A nanobody against a Peptidase C39 domain-containing protein, mutation by mutation

The target is a Peptidase C39 domain-containing protein from Enterobacterales, and the binder is a nanobody.

Target sequence: MKTHPQYEPWLQGMLIIAKHYRLDFSAEHVRVTINHESQSPRQLVLEEMARQLGLGMRVVAAEAVSLDPWRLPLLAEFTGGQIAVITRMDNEGNVSLQFSGDGGLETTLTLEALGTRLKTLLVLRPLESTPDARGRLH

Starting nanobody sequence: QVQLQESGGGLVQAGGSLRLSCAASGYLPGILEIGWYRQAPGKEREFVAAILDSGSLKYADSVKGRFTISRDNAKNTVYLQMNSLKPEDTAVYYCAALQLGPEFIRYWGQGTQVTVSS

Backbone model:
């Protein structure tokens, strides 16, 4: 039993965010947890996945107004089930994303294209007790 | 709907080469990216290579320098040239495309087997 298909895209997105914060935790350890806890409510599984990567998780309103440069990166679920990390936003309304599972390929779309398709939007931040790769606490 | 048809898989000796093709058909407007993934027995499906509609390319580190992705827009076909093949490249190779429609939808081909013997 290797992976749970519904959670792997979320794990890949969380790994992108963990890398942004220079956290160095094992994806394989998280996969073991997913296989063990796959019958739990989805939000609890996602929270535990984030925790094992050293991240705290918070749900924010899934609306275009929540896409603020100060909140990036954000983990997004779209209405069609695709998962992406929103990584950057410029002042011209262009938003950069990395969809889960595409090796870090960066796609650029308008804020309008994203905002009408958002279903879930998560803020992930290092837990205060989690050192980054340089040993610093947040 | 987007339909993806892979071809070009087969058995090859280590050090050899293969070229995979992925023919795309159906309603093609809105494809943001198209590329290749692979899954070995007992392993997770992993990213291999992809091309954006802008022409930007990405490769997994494990294949950089050995594999080349390319596109023929006239034929709506994406290719994966695989050189210097190794036994660890043995997998089912899938073509996939991400389309921007009313929702974001990822479409998958049926896969083609690549087997690299030592």
């Amino acid at each position: 039993m290797k992976t749970h298909p519904q959670y792997e895209p979320w794990l890949q997105g969380m790994l992108i965010i963990a890398k942004h914060y220079r956290l160095d935790f094992s994806a394989e350890h998280v996969r073991v947890t997913i296989n063990h806890e796959s019958q739990s409510p989805r939000q609890l599984v996602l929270e535990e996945m984030a925790r094992q990567l050293g991240l705290g998780m918070r749900v924010v309103a899934a609306e275009a107004v929540s896409l603020d440069p100060w909140r990036l990166p954000l983990l997004a679920e779209f209405t069609g089930g695709q998962i992406a990390v929103i990584t950057r936003m410029d002042n011209e309304g262009n938003v950069s994303l990395q969809f889960s599972g595409d090796g870090g390929l960066e796609t650029t779309l308008t804020l309008e294209a994203l905002g009408t398709r958002l279903k879930t939007l998560l803020v992930l931040r290092p837990l205060e007790s989690t050192p980054d790769a340089r040993g610093r606490l947040h | 709907q987007v339909q993806l048809q892979e071809s070009g898989g087969g058995l090859v000796q280590a050090g050899g080469s293969l070229r995979l093709s992925c023919a795309a058909s159906g309603y093609l407007p809105g494809i943001l990216e198209i590329g290749w993934y692979r899954q070995a027995p007992g392993k997770e499906r992993e990213f291999v290579a992809a091309i954006l509609d802008s022409g930007s390319l990405k490769y997994a580190d494990s294949v950089k320098g050995r594999f080349t992705i390319s596109r023929d827009n006239a034929k709506n076909t994406v290719y994966l040239q695989m050189n210097s093949l190794k036994p660890e490249d043995t997998a089912v190779y899938y073509c996939a495309a991400l389309q921007l429609g009313p929702e974001f939808i990822r479409y998958w081909g049926q896969g083609t087997q690549v087997t690299v013997s030592s």

Everything said here about structure or binding, including which variant did better, was computed and not measured in a laboratory.

The first variant carried E33N, in the binder's CDR1 loop (numbering is sequential along each chain). Against the reference, at this point the starting nanobody, it showed a large predicted loss. E33 had rested against target L105, with its negative charge close to that of target D102. Asparagine removes the charge, but the model could not place the variant reliably, so its new contacts are unknown. One possible reason for the loss is that a short, polar side chain is a poor partner for a leucine. The reference stayed as it was.

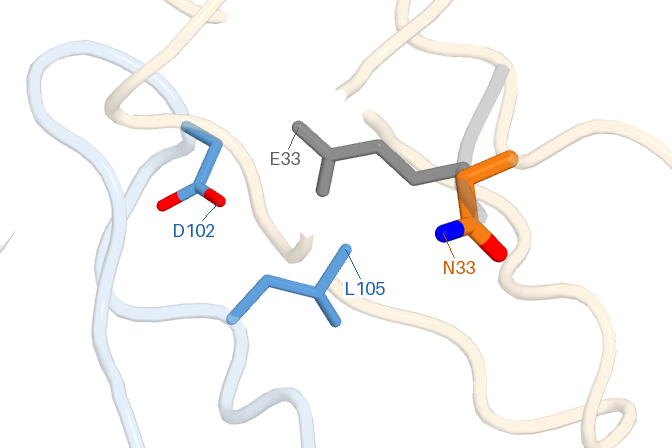
E33N, with the old side chain in gray, the new one in orange and target residues D102 and L105 in blue; the variant is laid onto the earlier design's pose. Here and below, any dashes link polar atoms that lie close in one sampled model; some don't hold up in repeat predictions, and the text doesn't count them.

Next came L100K/F104T, both in CDR3, and again the predicted loss was large. In the reference, L100 lay against target R117, while F104 touched a broad patch made of target F78, Q82, F99, L109 and R117. No trustworthy placement emerged for the variant. The likely trouble is that both mutations put polar side chains where hydrophobic ones had been, and lysine also brings a positive charge towards that of target R117. Because the two were made together, neither can be blamed alone. The reference was kept.

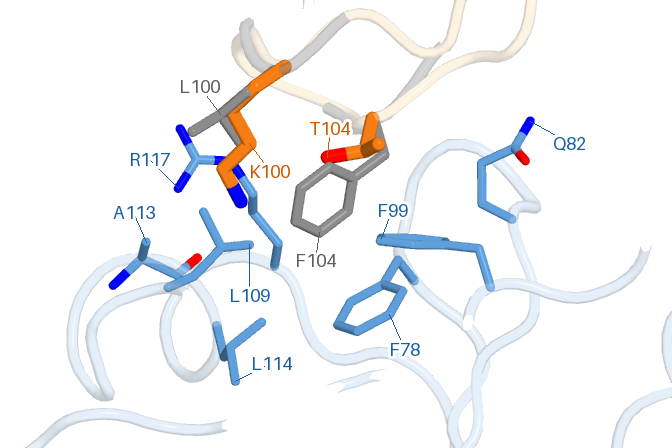
L100K/F104T beside target F78, Q82, F99, L109, A113, L114 and R117, with the variant laid onto the earlier design's pose.

G101Q/P102E changed the neighbouring stretch of CDR3, with another large predicted loss. In the reference, the backbones of G101 and P102 each formed a hydrogen bond to target R117. A glutamate near that arginine might look attractive on charge alone, yet no reliable pose was found. Perhaps adding two larger side chains at once disturbed the loop whose backbone made those bonds. The reference did not change.

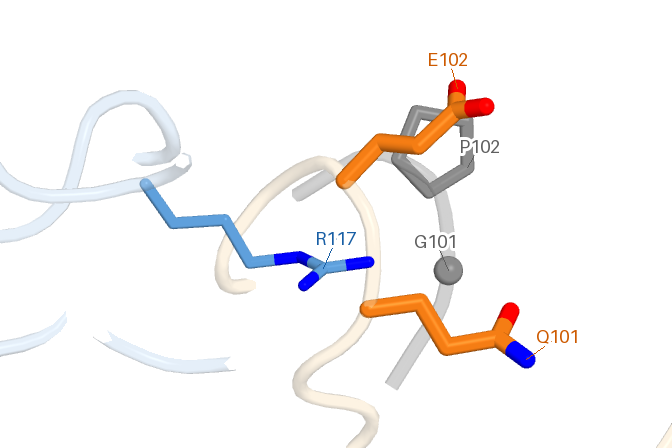
G101Q/P102E beside target R117, with the variant laid onto the earlier design's pose.

K58Y/G101S paired a mutation in CDR2 with one in CDR3, and the prediction was essentially level with the reference. K58 had rested against target L105. Y58 instead lay against target N94, T108, L109 and T110, and its side chain hydrogen-bonded to the backbone of T110. S101 lost the backbone hydrogen bond to target R117 and made only marginal contact with target Q82. The whole binder sat differently, so this was a different solution rather than a local swap, and the contacts do not show why the two came out even. Neither mutation was carried forward.

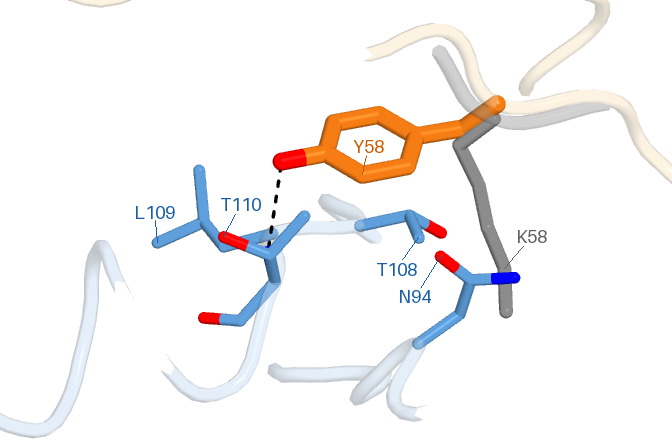
K58Y beside target N94, T108, L109 and T110, with the old binder laid onto the new pose.

E33L/I105T returned to CDR1 and added a mutation in CDR3. This variant showed a clear predicted gain. L33 kept the contact with target L105 that E33 had made, but without a negative charge near target D102. Binder I105 had only grazed target Q82, and T105 had no steady contact with the target. The gain may reflect a hydrophobic side chain meeting target L105 with no like charge nearby, although the pair was not separated, so the credit remains shared. Both mutations entered the reference.

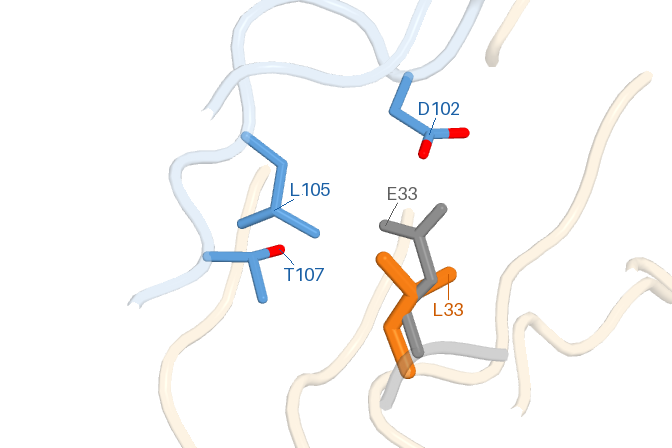
E33L beside target D102, L105 and T107.

F104I, in CDR3, was then tested alone and gave a further clear predicted gain. I104 still touched target F78, Q82, F99 and R117. It gave up F104's contact with target L109, but binder L100 now reached that residue. A smaller side chain that is still hydrophobic seems to suit this patch better than a large aromatic ring. F104I joined E33L and I105T in the reference.

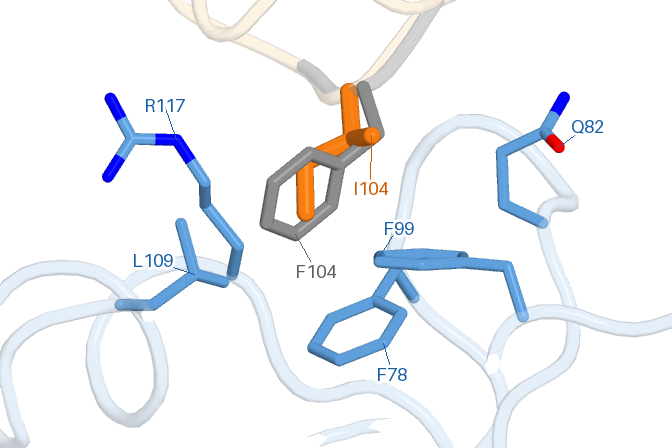
F104I beside target F78, Q82, F99, L109 and R117.

L32I, in CDR1, left the prediction about where it was. Both leucine and isoleucine rested against target T107 and L109. Elsewhere, L33 lost its contact with target L105 and L100 lost its contact with target L109, but neither loss showed in the outcome. The even result fits a swap between two hydrophobic side chains of the same size. L32 stayed in the reference.

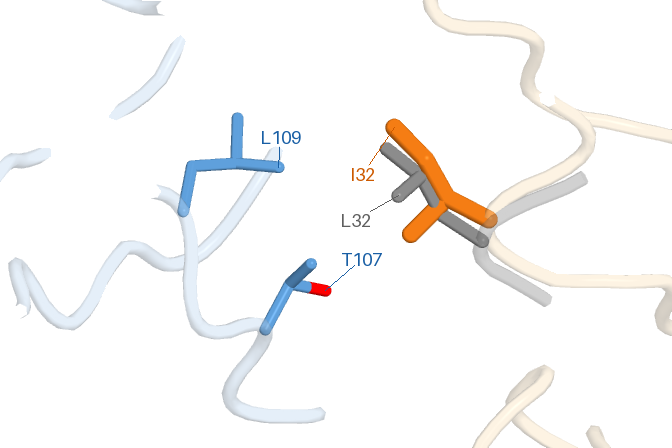
L32I beside target T107 and L109.

L52Y, in CDR2, brought a clear predicted loss. L52 had rested against target L105; Y52 gave that up, and its side chain formed a hydrogen bond to the backbone of target E106. Several neighbours shifted too. Y37 gained contact with target D102, and F47 and A50 with target L105, while L32 lost target T107, E44 lost target T3 and F47 lost target G103. Tyrosine's extra bulk may have forced this rearrangement, and the new hydrogen bond did not make up for it in the prediction. The reference kept L52.

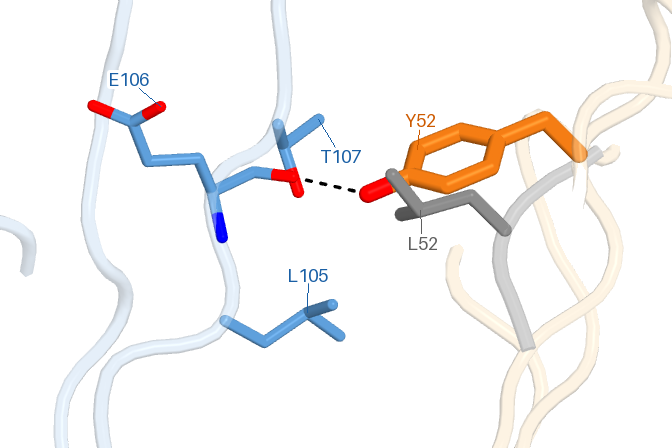
L52Y beside target L105, E106 and T107.

L33F/L98Y placed an aromatic ring in CDR1 and another in CDR3, and the outcome was a clear predicted loss. On contacts alone this is surprising. F33 touched target D102 as well as L105, and Y98 kept L98's contacts with target Q82 and F99 while adding a hydrogen bond to Q82. The contacts do not explain the result, and the variant does not show which mutation was responsible. Both leucines remained.

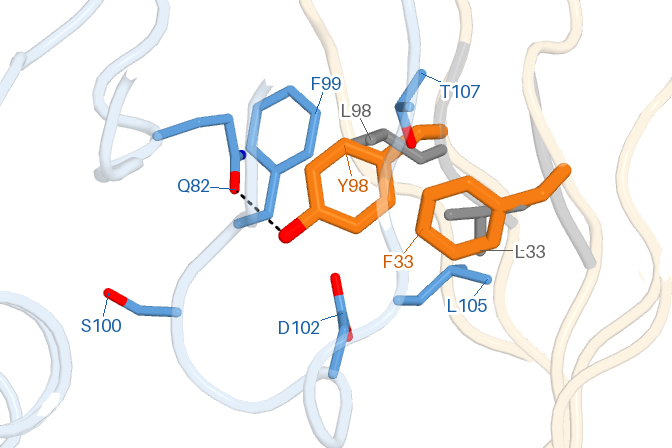
L33F/L98Y beside target Q82, F99, S100, D102, L105 and T107.

R106Y, in CDR3, caused a large predicted loss. R106 had formed a salt bridge with target D102. Y106 replaced it with a hydrogen bond to the same residue and also lay against target Q82, while L98 lost its own contact with Q82. The simplest inference is that a neutral tyrosine cannot replace the attraction between opposite charges. R106 was retained.

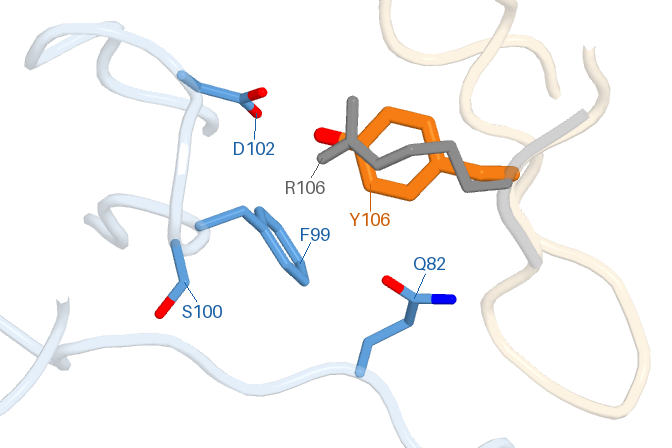
R106Y beside target Q82, F99, S100 and D102.

K58N, in CDR2, finished about level with the reference. K58 had rested against target L105; N58 lost that contact, but its side chain hydrogen-bonded to the backbone of target G103. Nearby, L33 moved from target L105 to target D102. One contact may simply have offset the other. K58 stayed.

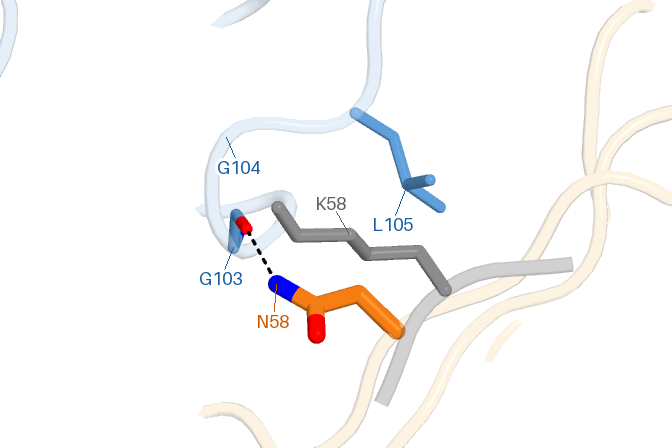
K58N beside target G103, G104 and L105.

L52T, also in CDR2, produced a clear predicted gain. T52 still touched target L105, as L52 had. Around it, L33 picked up contact with target D102, while L32 lost target T107. Threonine is smaller than leucine, and that may suit this position, where the much larger tyrosine did poorly. L52T entered the reference alongside E33L, I105T and F104I.

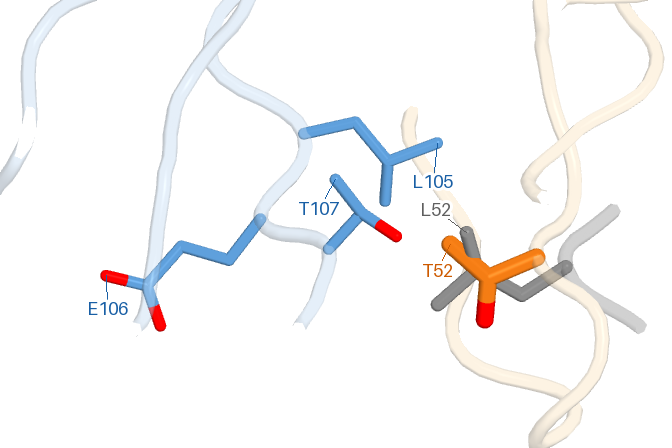
L52T beside target L105, E106 and T107.

L98E/E103S changed two CDR3 positions, with a large predicted loss. L98 had rested against target Q82 and F99, and E103 against target G80. The model gave no dependable placement for the variant. A charged glutamate is a doubtful partner for the aromatic ring of target F99, which may account for the loss, but the effect of E103S was not isolated. The reference was unchanged.

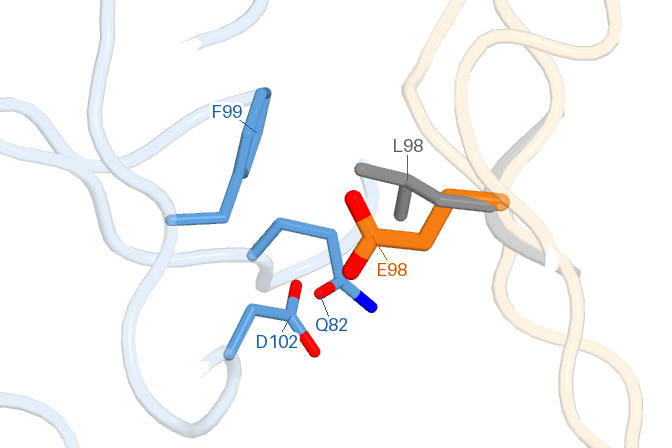
L98E beside target Q82, F99 and D102, with the variant laid onto the earlier design's pose.

P102L/E103D, again in CDR3, made no real difference to the prediction. L102 kept the backbone hydrogen bond to target R117 that P102 had made. D103 kept contact with target G80 and added both contact and a hydrogen bond with target T79. The unchanged backbone bond may be why leucine was tolerated, since that bond does not depend on the side chain. Neither mutation was adopted.

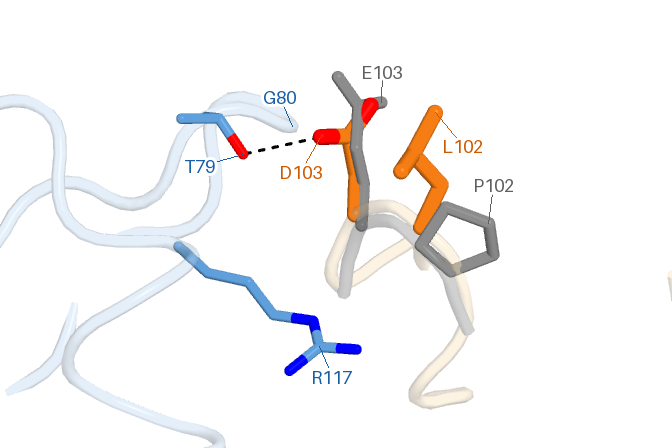
P102L/E103D beside target T79, G80 and R117.

K58Q/I104V, one mutation in CDR2 and one in CDR3, also came out about even. K58 had touched target G104 and L105; Q58 touched G103 and L105, and its side chain hydrogen-bonded to the backbone of G103. V104 kept I104's contacts with target F78, Q82 and F99 but lost R117. Valine is slightly smaller than isoleucine and equally hydrophobic, which fits the small effect. The reference kept K58 and I104.

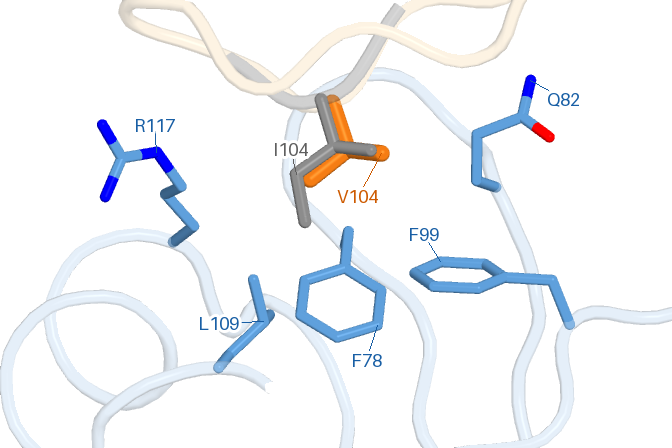
I104V beside target F78, Q82, F99, L109 and R117.

T52V, in CDR2, was predicted to be on a par with the reference. Both side chains rested against target L105. They are nearly the same size, so threonine's hydroxyl group probably matters little here. T52 stayed.

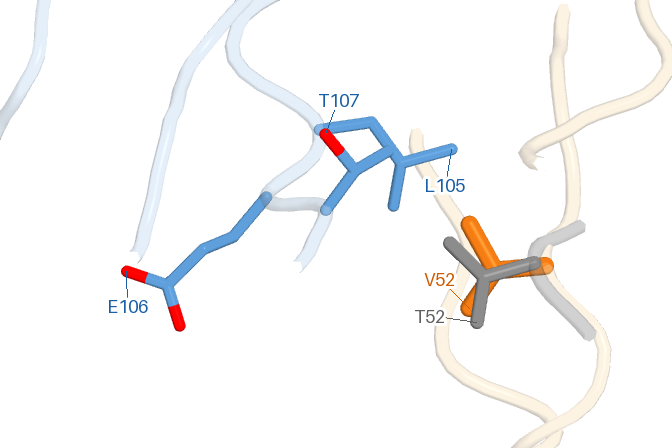
T52V beside target L105, E106 and T107.

L57P, in CDR2, likewise left the prediction level. L57 had only a marginal contact with target L105, and P57 had much the same. A side chain that meets the target so lightly may have little to lose. L57 was kept.

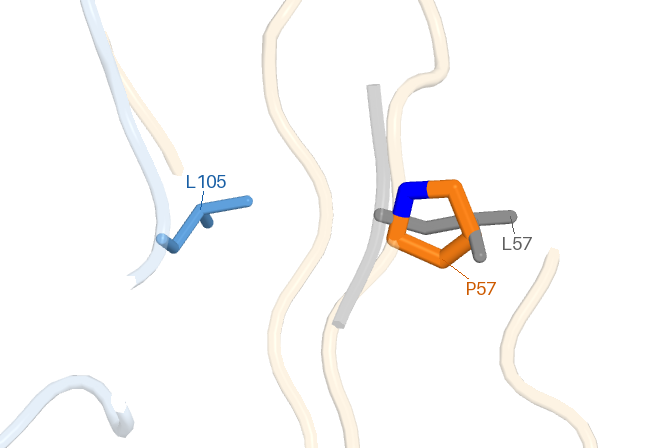
L57P beside target L105.

The best design overall was therefore the starting nanobody with E33L, L52T, F104I and I105T, and its predicted gain over the start was large.

Best design sequence: QVQLQESGGGLVQAGGSLRLSCAASGYLPGILLIGWYRQAPGKEREFVAAITDSGSLKYADSVKGRFTISRDNAKNTVYLQMNSLKPEDTAVYYCAALQLGPEITRYWGQGTQVTVSS

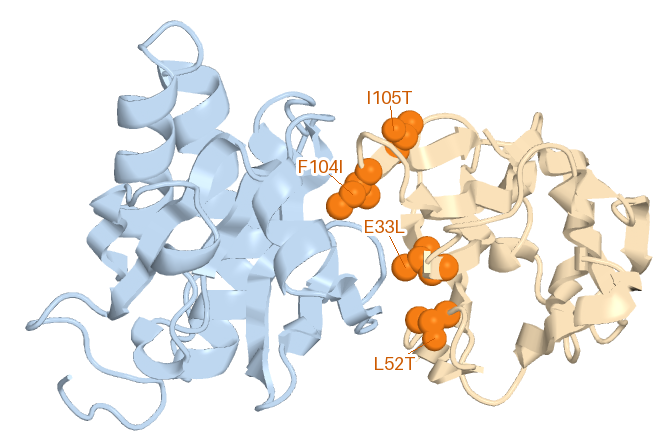
The whole complex, with the target in pale blue, the binder in pale orange and the side chains that differ from the start as orange spheres.

What the predictions favor for this target is a mostly hydrophobic CDR3 surface backed by one well-placed positive charge. Position 104 faces target F78, Q82, F99 and R117 and wants a medium-sized aliphatic side chain. Isoleucine beat phenylalanine, valine looked equivalent when paired with K58Q, and threonine failed in company with L100K. Leucine is the safe choice at 98, against target Q82 and F99, and at 100, against target L109 and R117, although every replacement there was tested with another mutation. R106 should stay, because its salt bridge with target D102 was not matched by tyrosine's hydrogen bond.

Around target L105, position 33 favors leucine. Asparagine did badly, glutamate carries a charge that target D102 may repel, and phenylalanine was seen only in a losing pair. Position 52 favors something small, such as threonine or valine, and tyrosine should be avoided.

The backbones of G101 and P102 hold target R117. Changing both together was costly, yet P102L was tolerated alongside E103D, and G101S came out level only with K58Y and in a different pose. Positions 32, 57 and 58 look more forgiving within the changes tried, so they offer room to vary but little expected gain.